Mutating a minibinder against a ParB/RepB/Spo0J family partition protein

Target, ParB/RepB/Spo0J family partition protein: DDEETAVVALIENIQRENLSVVEEAEAYKKLLEIGDTTQSELAKSLGKSQSFIANKLRLLKLAPKVLLRLRAGKITERHARAVLSLSDSEQEALIEQVIAQKLNVKQTEDRVRQKTGPEKVKAQNLRFEQDVTQARDEVGKSIQAIQQTGLHVEHKDKDHEDYYEIKIRIYKR

Starting binder: SLKRDLRRVERNFKKAFKFIKKTSKSKKHSKSQYIRAFIAAYFNYRKQVRKIIKKYEELKAKQ

All structures and binding outcomes here were predicted in silico, and none was measured.

Mutant 1. Under Q33V+A40L, predicted affinity for the target went down. In the binder's second helix, Q33 had only grazed target I11, while A40 had rested against target L10 and I14. The mutant could not be placed reliably on the target, so its contacts were unknown. Leucine may have been too large for the alanine's site, but neither mutation was tested alone. The starting binder remained the working design.

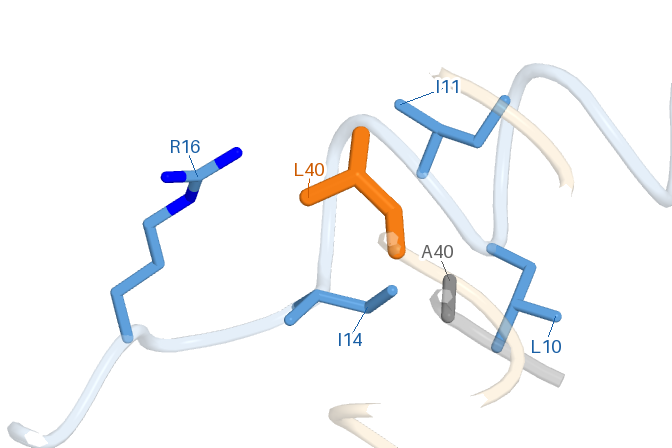
A40L beside target L10, I11, I14 and R16, with the old side chain in gray, the new one in orange and target residues in blue. Here and below, any dashes link polar atoms that lie close in one sampled model; the text goes by what most predictions agree on, which may be fewer bonds.

Mutant 2. Upon F43M+R46D, the modeled complex formed about as readily, and neither mutation was kept. Methionine retained the phenylalanine's contacts with target L19, E23 and E24 but lost I14 and A27. Binder R46 had sat near the like-charged target R71. Aspartate made a salt bridge to it but lay close to the acidic target E23 and E26, possibly trading one repulsion for another.

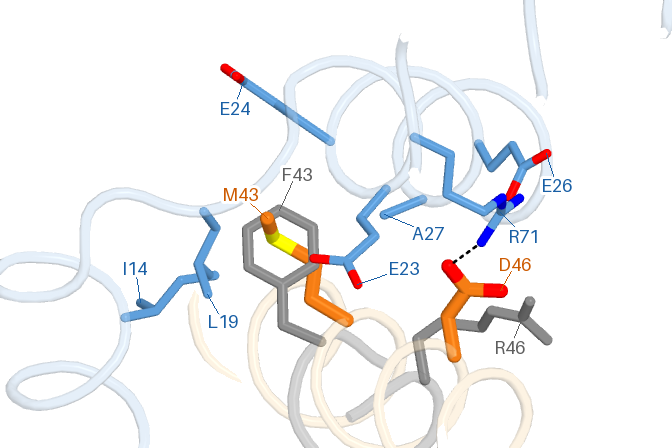
F43M+R46D among target I14, L19, E23, E24, E26, A27 and R71.

Mutant 3. Once S32D was made, the predicted interaction was about the same as in the working design. Serine, early in the binder's second helix, had hydrogen-bonded to the backbone of target S45, and aspartate also bonded to S45. One polar contact apparently stood in for another, and serine stayed.

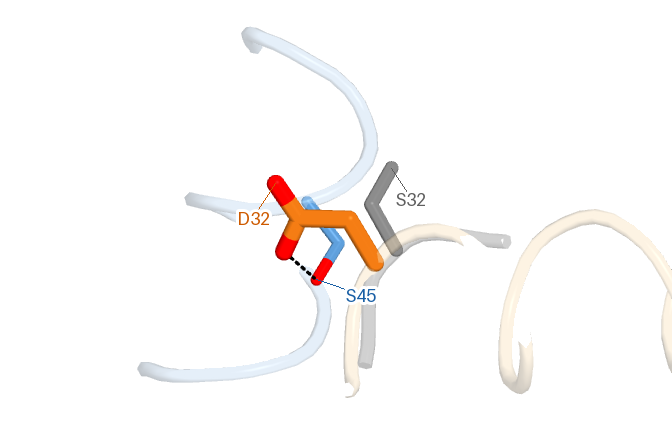
S32D next to target S45.

Mutant 4. The binder with F19V+I39L was expected to bind far more avidly than the working design. In the first helix, F19 had lain against target E3, whereas valine met target E4 and V7, giving it a nonpolar partner. In the second helix, leucine touched the same target A27, Y28 and L46 as isoleucine had. Binder K31 also gained target E41, and binder I35 exchanged target L46 for T37. Better hydrophobic fit at either mutated site could have been responsible. Both mutations were carried forward.

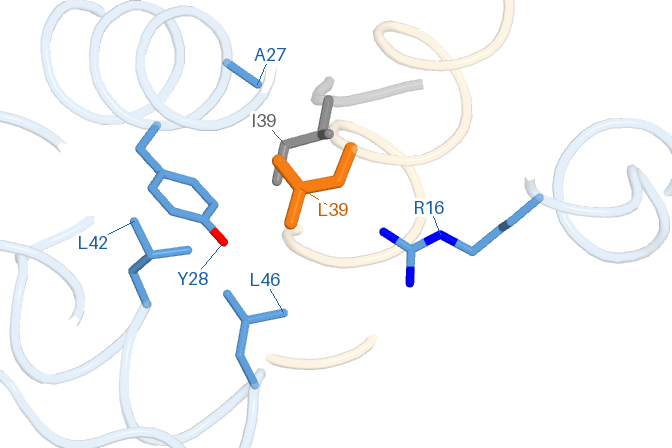
I39L among target A27, Y28, L42 and L46.

Mutant 5. Scored the S26R+F43A mutant; the predicted verdict was beneficial. S26, in the binder's first helix, had lacked a steady partner, and arginine reached target E4 to form a salt bridge. Binder F43 had by now been touching only target L19, a contact that alanine preserved, while neighboring binder Y42 gained L19 too. The new charge pair, the room freed by removing the ring, or both may have helped. This mutant became the working design.

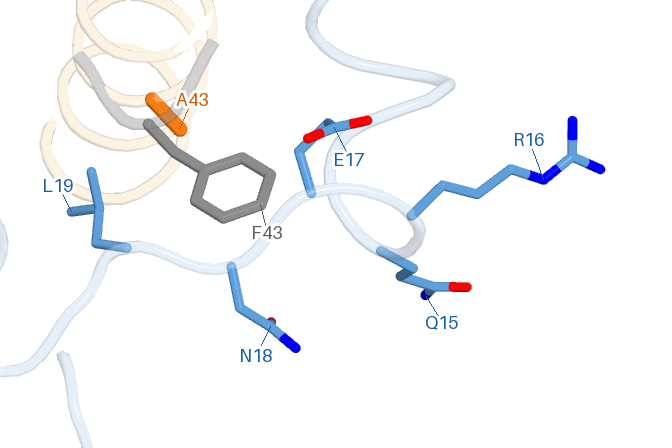
F43A beside the target stretch from Q15 to L19.

Mutant 6. When R36F+A41K was modeled, the complex was strongly destabilized. Binder R36 had only brushed target S45, whereas phenylalanine settled against target L10 and I11. Binder position 41 had no steady partner before or after. Binder V19 lost target E4 and V7, suggesting that the new ring's packing came at the first helix's expense, although the lysine could also have contributed. The pair was dropped.

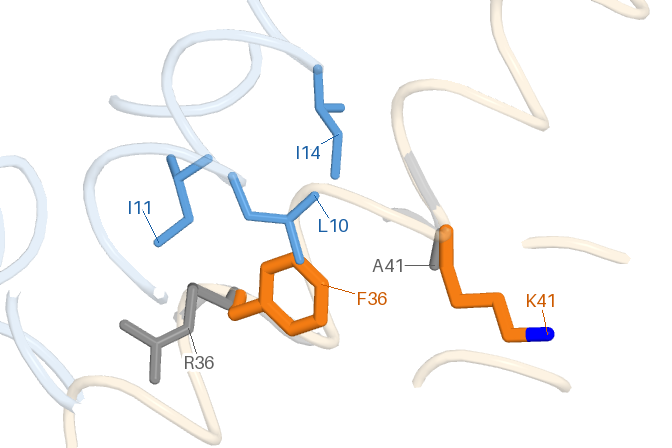
R36F+A41K near target L10, I11 and I14, with the old binder overlaid on the new pose.

Mutant 7. Under I20L+A43G, computed affinity fell, and the working design stood. Binder I20 had packed against target V7, but leucine only skimmed V7 and I11. Glycine likewise left just a trace of the contact between binder A43 and target L19. Two small hydrophobic contacts had loosened, and glycine's low helix propensity may have added to the cost.

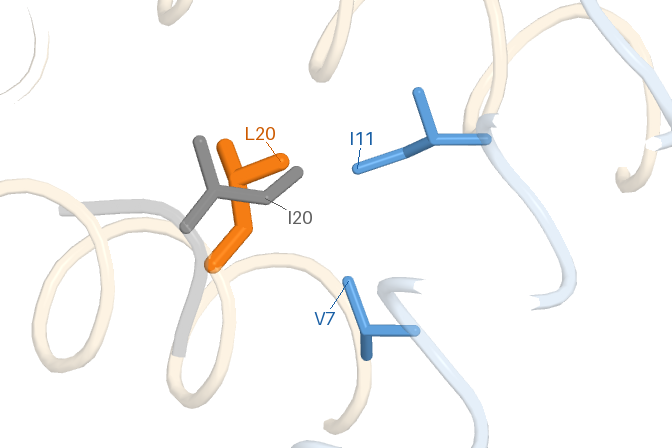
I20L beside target V7 and I11.

Mutant 8. Upon I20K+T23R, the complex was predicted to form far less readily. The binder's first helix lost both the packing of I20 against target V7 and the hydrogen bond from T23 to target E4, and neither long, basic replacement found a lasting partner. Binder Y34 also lost its hold on target D36, so the disturbance seemed to extend to the second helix. Neither mutation was kept.

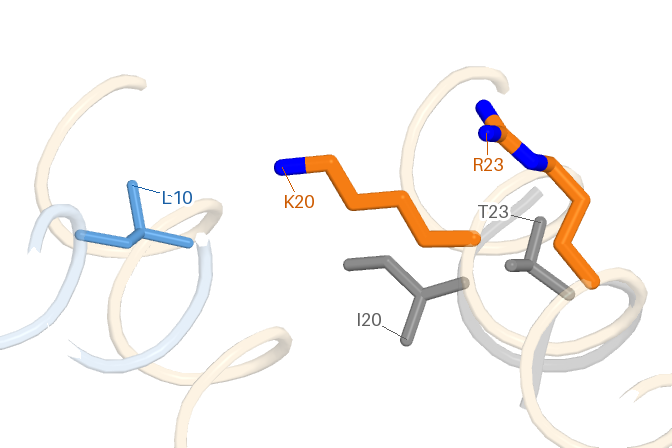
I20K+T23R with target L10, the old binder superimposed on the new pose.

Mutant 9. Once K15R+A43Y was made, the modeled interaction was severely undermined, and the pair was discarded. Binder position 15 remained at the fringe of target E3. Tyrosine touched target L19 as alanine had, but binder Y42 lost that residue and binder F38 lost target A27. Both contacts had appeared in mutant 5, which suggested that restoring a ring at 43 crowded its neighbors.

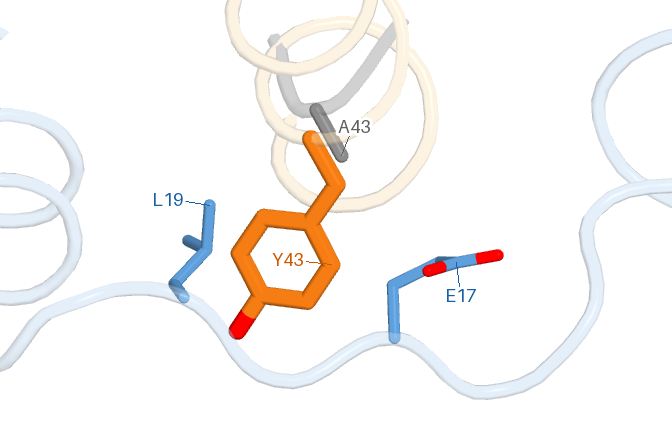
A43Y near target E17 and L19.

Mutant 10. The binder with A40G+N44D was expected to bind about as avidly as the working design. Glycine gave up most of the alanine's packing against target I11 and I14, and aspartate lost the asparagine's contact with target L10. In the first helix, binder V19 left target E4 and V7, but binder R26 gained a salt bridge to target E3 and binder K27 met target E4. These gains may have offset the losses. The mutations were not adopted.

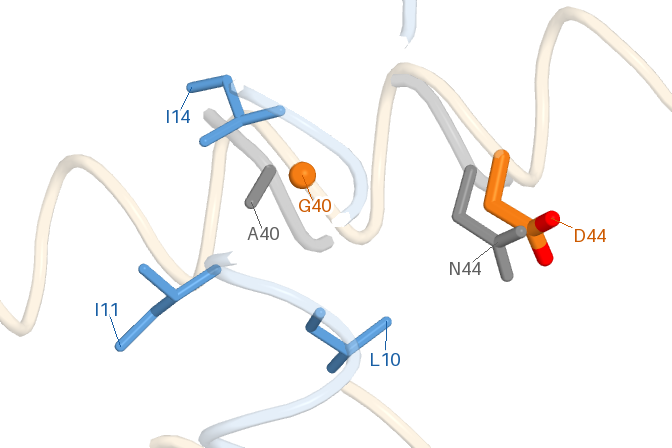
A40G+N44D alongside target L10, I11 and I14.

Mutant 11. Scored S32D again, now in the current working design; the computed effect was inconsequential. The serine's packing against target S45 gave way to a hydrogen bond from aspartate, with no other contacts changed. As in mutant 3, either small polar residue seemed to serve, and serine was retained.

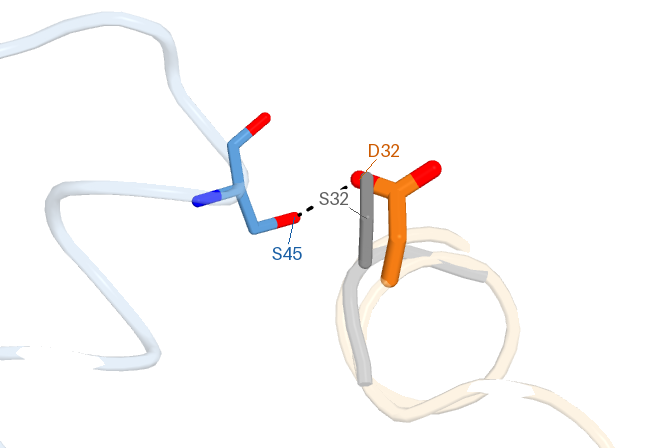
S32D and the neighboring target S45.

Mutant 12. When A40L+R46W was modeled, the complex was greatly destabilized. Leucine touched the same target I11 and I14 as alanine, adding bulk without new partners. Tryptophan lay against the charged target E23, E26 and R71 and forfeited the arginine's salt bridge to E23. Binder positions 42 and 46 both lost target L19. Crowding at either site was plausible, and A40L had now appeared in two unfavorable pairs, though never alone. Both mutations were set aside.

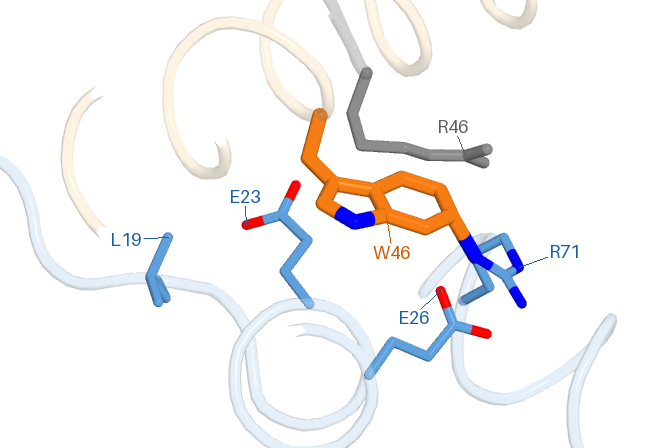
R46W among target L19, E23, E26 and R71.

Mutant 13. Under K31A+A43E, predicted affinity dropped sharply, and the working design was unchanged. Binder K31 had hydrogen-bonded to the backbone of target D36 and leaned on target E41, while binder A43 had touched target L19. No dependable binding geometry emerged for the mutant. Removing a lysine from acidic surroundings and putting a charge beside a leucine were both possible causes.

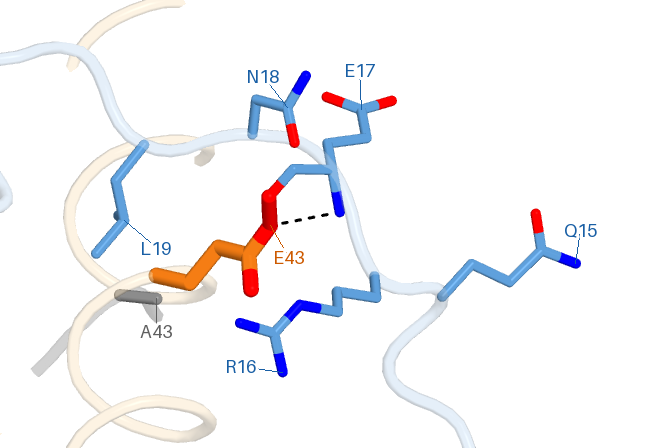
A43E beside target Q15, R16, E17, N18 and L19.

Mutant 14. Upon S32F+L39F, the modeled complex formed much less readily. Binder F32 stayed against target S45. Binder F39 kept the leucine's partners, target Y28 and L46, and added target L19, A27, L31 and L42. The wider contact did not explain the loss, though the ring may have overfilled this hydrophobic pocket, or phenylalanine may have suited the polar site at 32 poorly. Neither was carried forward.

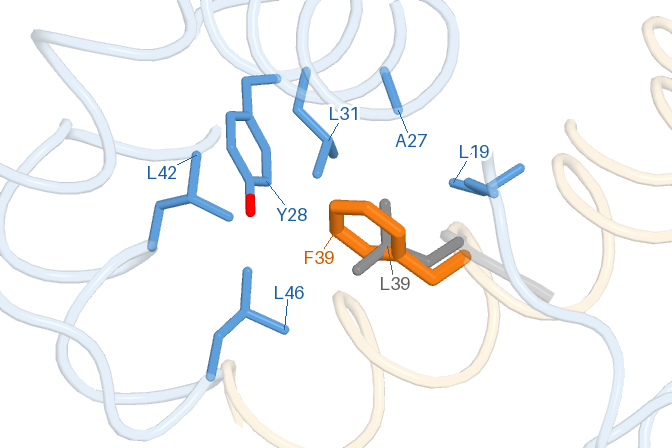
L39F surrounded by target L19, A27, Y28, L31, L42 and L46.

Mutant 15. Once Y42N was made, the predicted interaction was greatly weakened. The tyrosine, midway along the binder's second helix, had spanned target L19, E26, A27 and K30, whereas asparagine reached only A27. Binder F38 and R46 also lost packing against target A27 and E23, respectively. This single mutation suggested that the site needed a broad side chain to cover the leucine and the nonpolar stems of the charged residues. Tyrosine stayed.

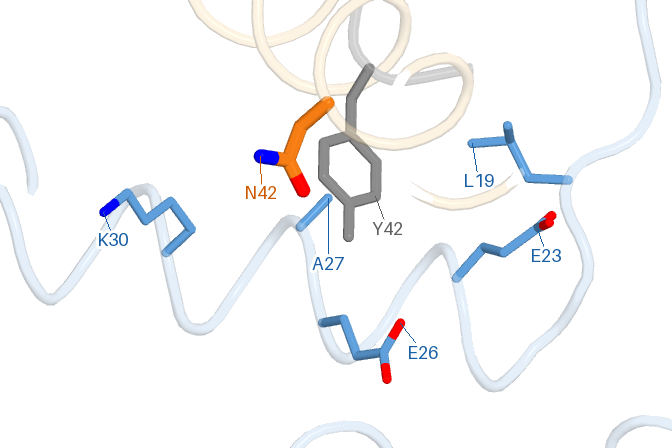
Y42N facing target L19, E23, E26, A27 and K30.

Mutant 16. The binder with K22R was predicted to bind about as avidly as the working design. Neither residue at this first-helix position made a persistent contact with the target, and the positive charge was conserved, so little seemed to have changed. The mutation was not kept.

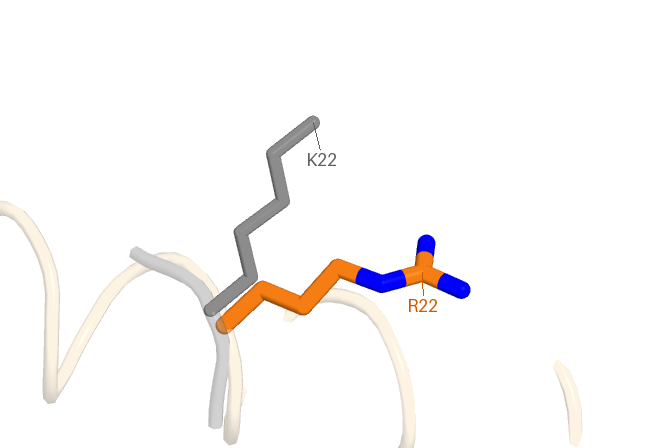
K22R, with no target residue near enough to be drawn.

Mutant 17. Scored the R36I+R46M mutant; the predicted verdict was neutral, and the working design stood. Isoleucine lost only a glancing contact with target S45. Methionine kept the packing against target L19 and E23, while removing both the salt bridge to E23 and the positive charge near target R71. The lost attraction and the relieved repulsion may have canceled.

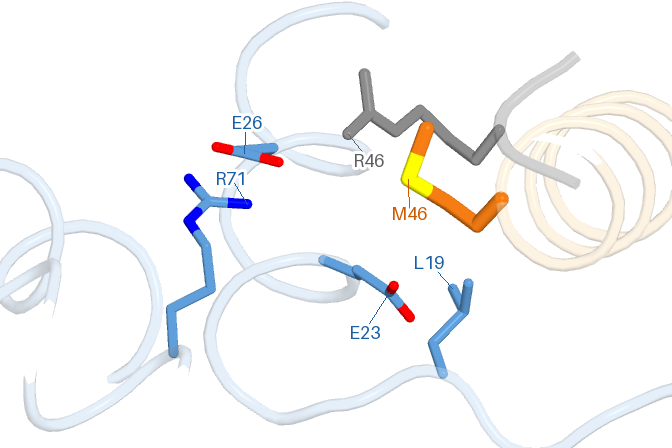
R46M near target L19, E23, E26 and R71.

Mutant 18. When R36H was modeled, the stability of the complex was essentially unaffected. Arginine had scarcely reached target S45, and histidine made similarly faint contact with target S45 and L46. Neither side chain appeared to contribute much, and arginine was left in place.

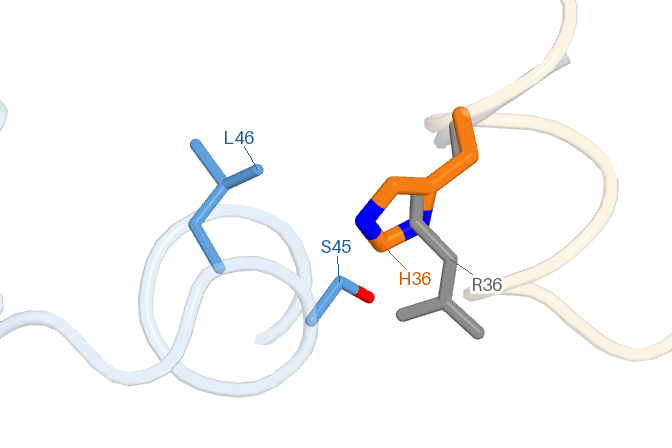
R36H beside target S45 and L46.

Mutant 19. Under R46A, predicted affinity went up. Alanine still touched target E23, gave up the salt bridge and the contact with target L19, and placed no charge near target R71. Elsewhere, binder F13 gained target K30 and binder F38 lost target A27. Charge relief alone seemed an incomplete explanation, since the pairs containing aspartate or methionine here had brought no gain, so small size probably mattered too. The mutation was kept.

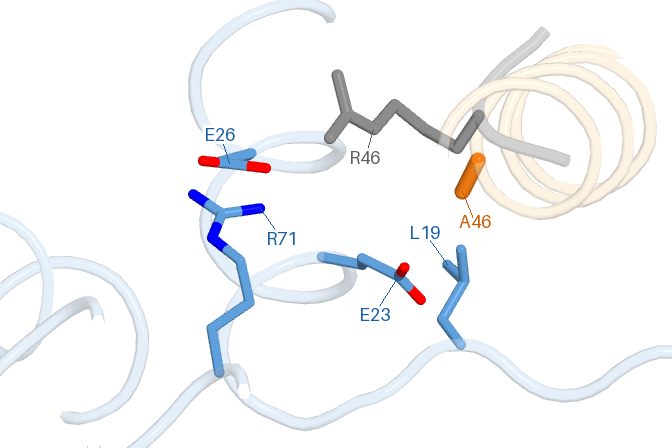
R46A with target L19, E23, E26 and R71.

The best design overall was mutant 19, which carried F19V+S26R+I39L+F43A+R46A. It had a confidently modeled interface and was predicted to bind far better than the starting binder.

Final binder: SLKRDLRRVERNFKKAFKVIKKTSKRKKHSKSQYIRAFLAAYANYAKQVRKIIKKYEELKAKQ

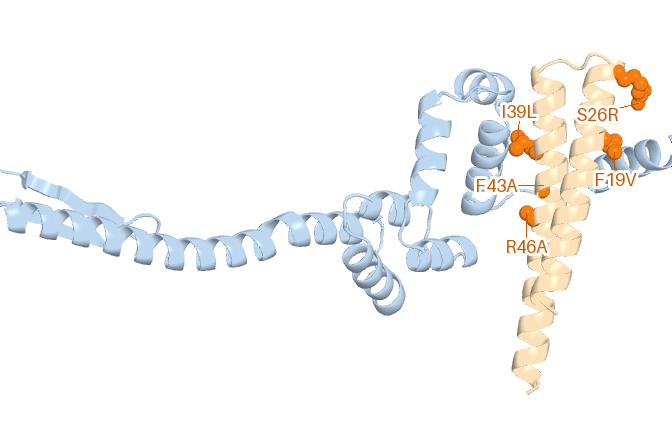
The whole final complex, with the target in pale blue, the binder in pale orange and the side chains that differ from the start as orange spheres.

The predictions favored a hydrophobic core on the binder's second helix. There I35, F38 and L39 together covered target Y28, L31, I34, L42 and L46, and binder Y42 spread its ring over target L19, E26, A27 and K30. Of these four, only Y42 was tested alone, and I35 and F38 were never mutated. From the first helix, F13 and F17 met target K30 and I34, while the branched V19 and I20 covered target E4, V7 and I11.

Polar contacts bordered this core. Binder K31 and Y34 hydrogen-bonded to target D36, serine or aspartate at binder position 32 bonded to target S45, and binder R50 paired with target E23. Binder R26 was retained, although its salt bridge to target E4 was not among the final contacts.

Beside the core, the predictions favored alanine at binder positions 40, 43 and 46, with the clearest evidence at 46. They disfavored shrinking Y42 to asparagine. On the less certain evidence of paired mutations, they also disfavored leucine at 40, added aromatic bulk at 32, 36, 39, 43 or 46, charge at 20, 23 or 43, and removal of the lysine at 31.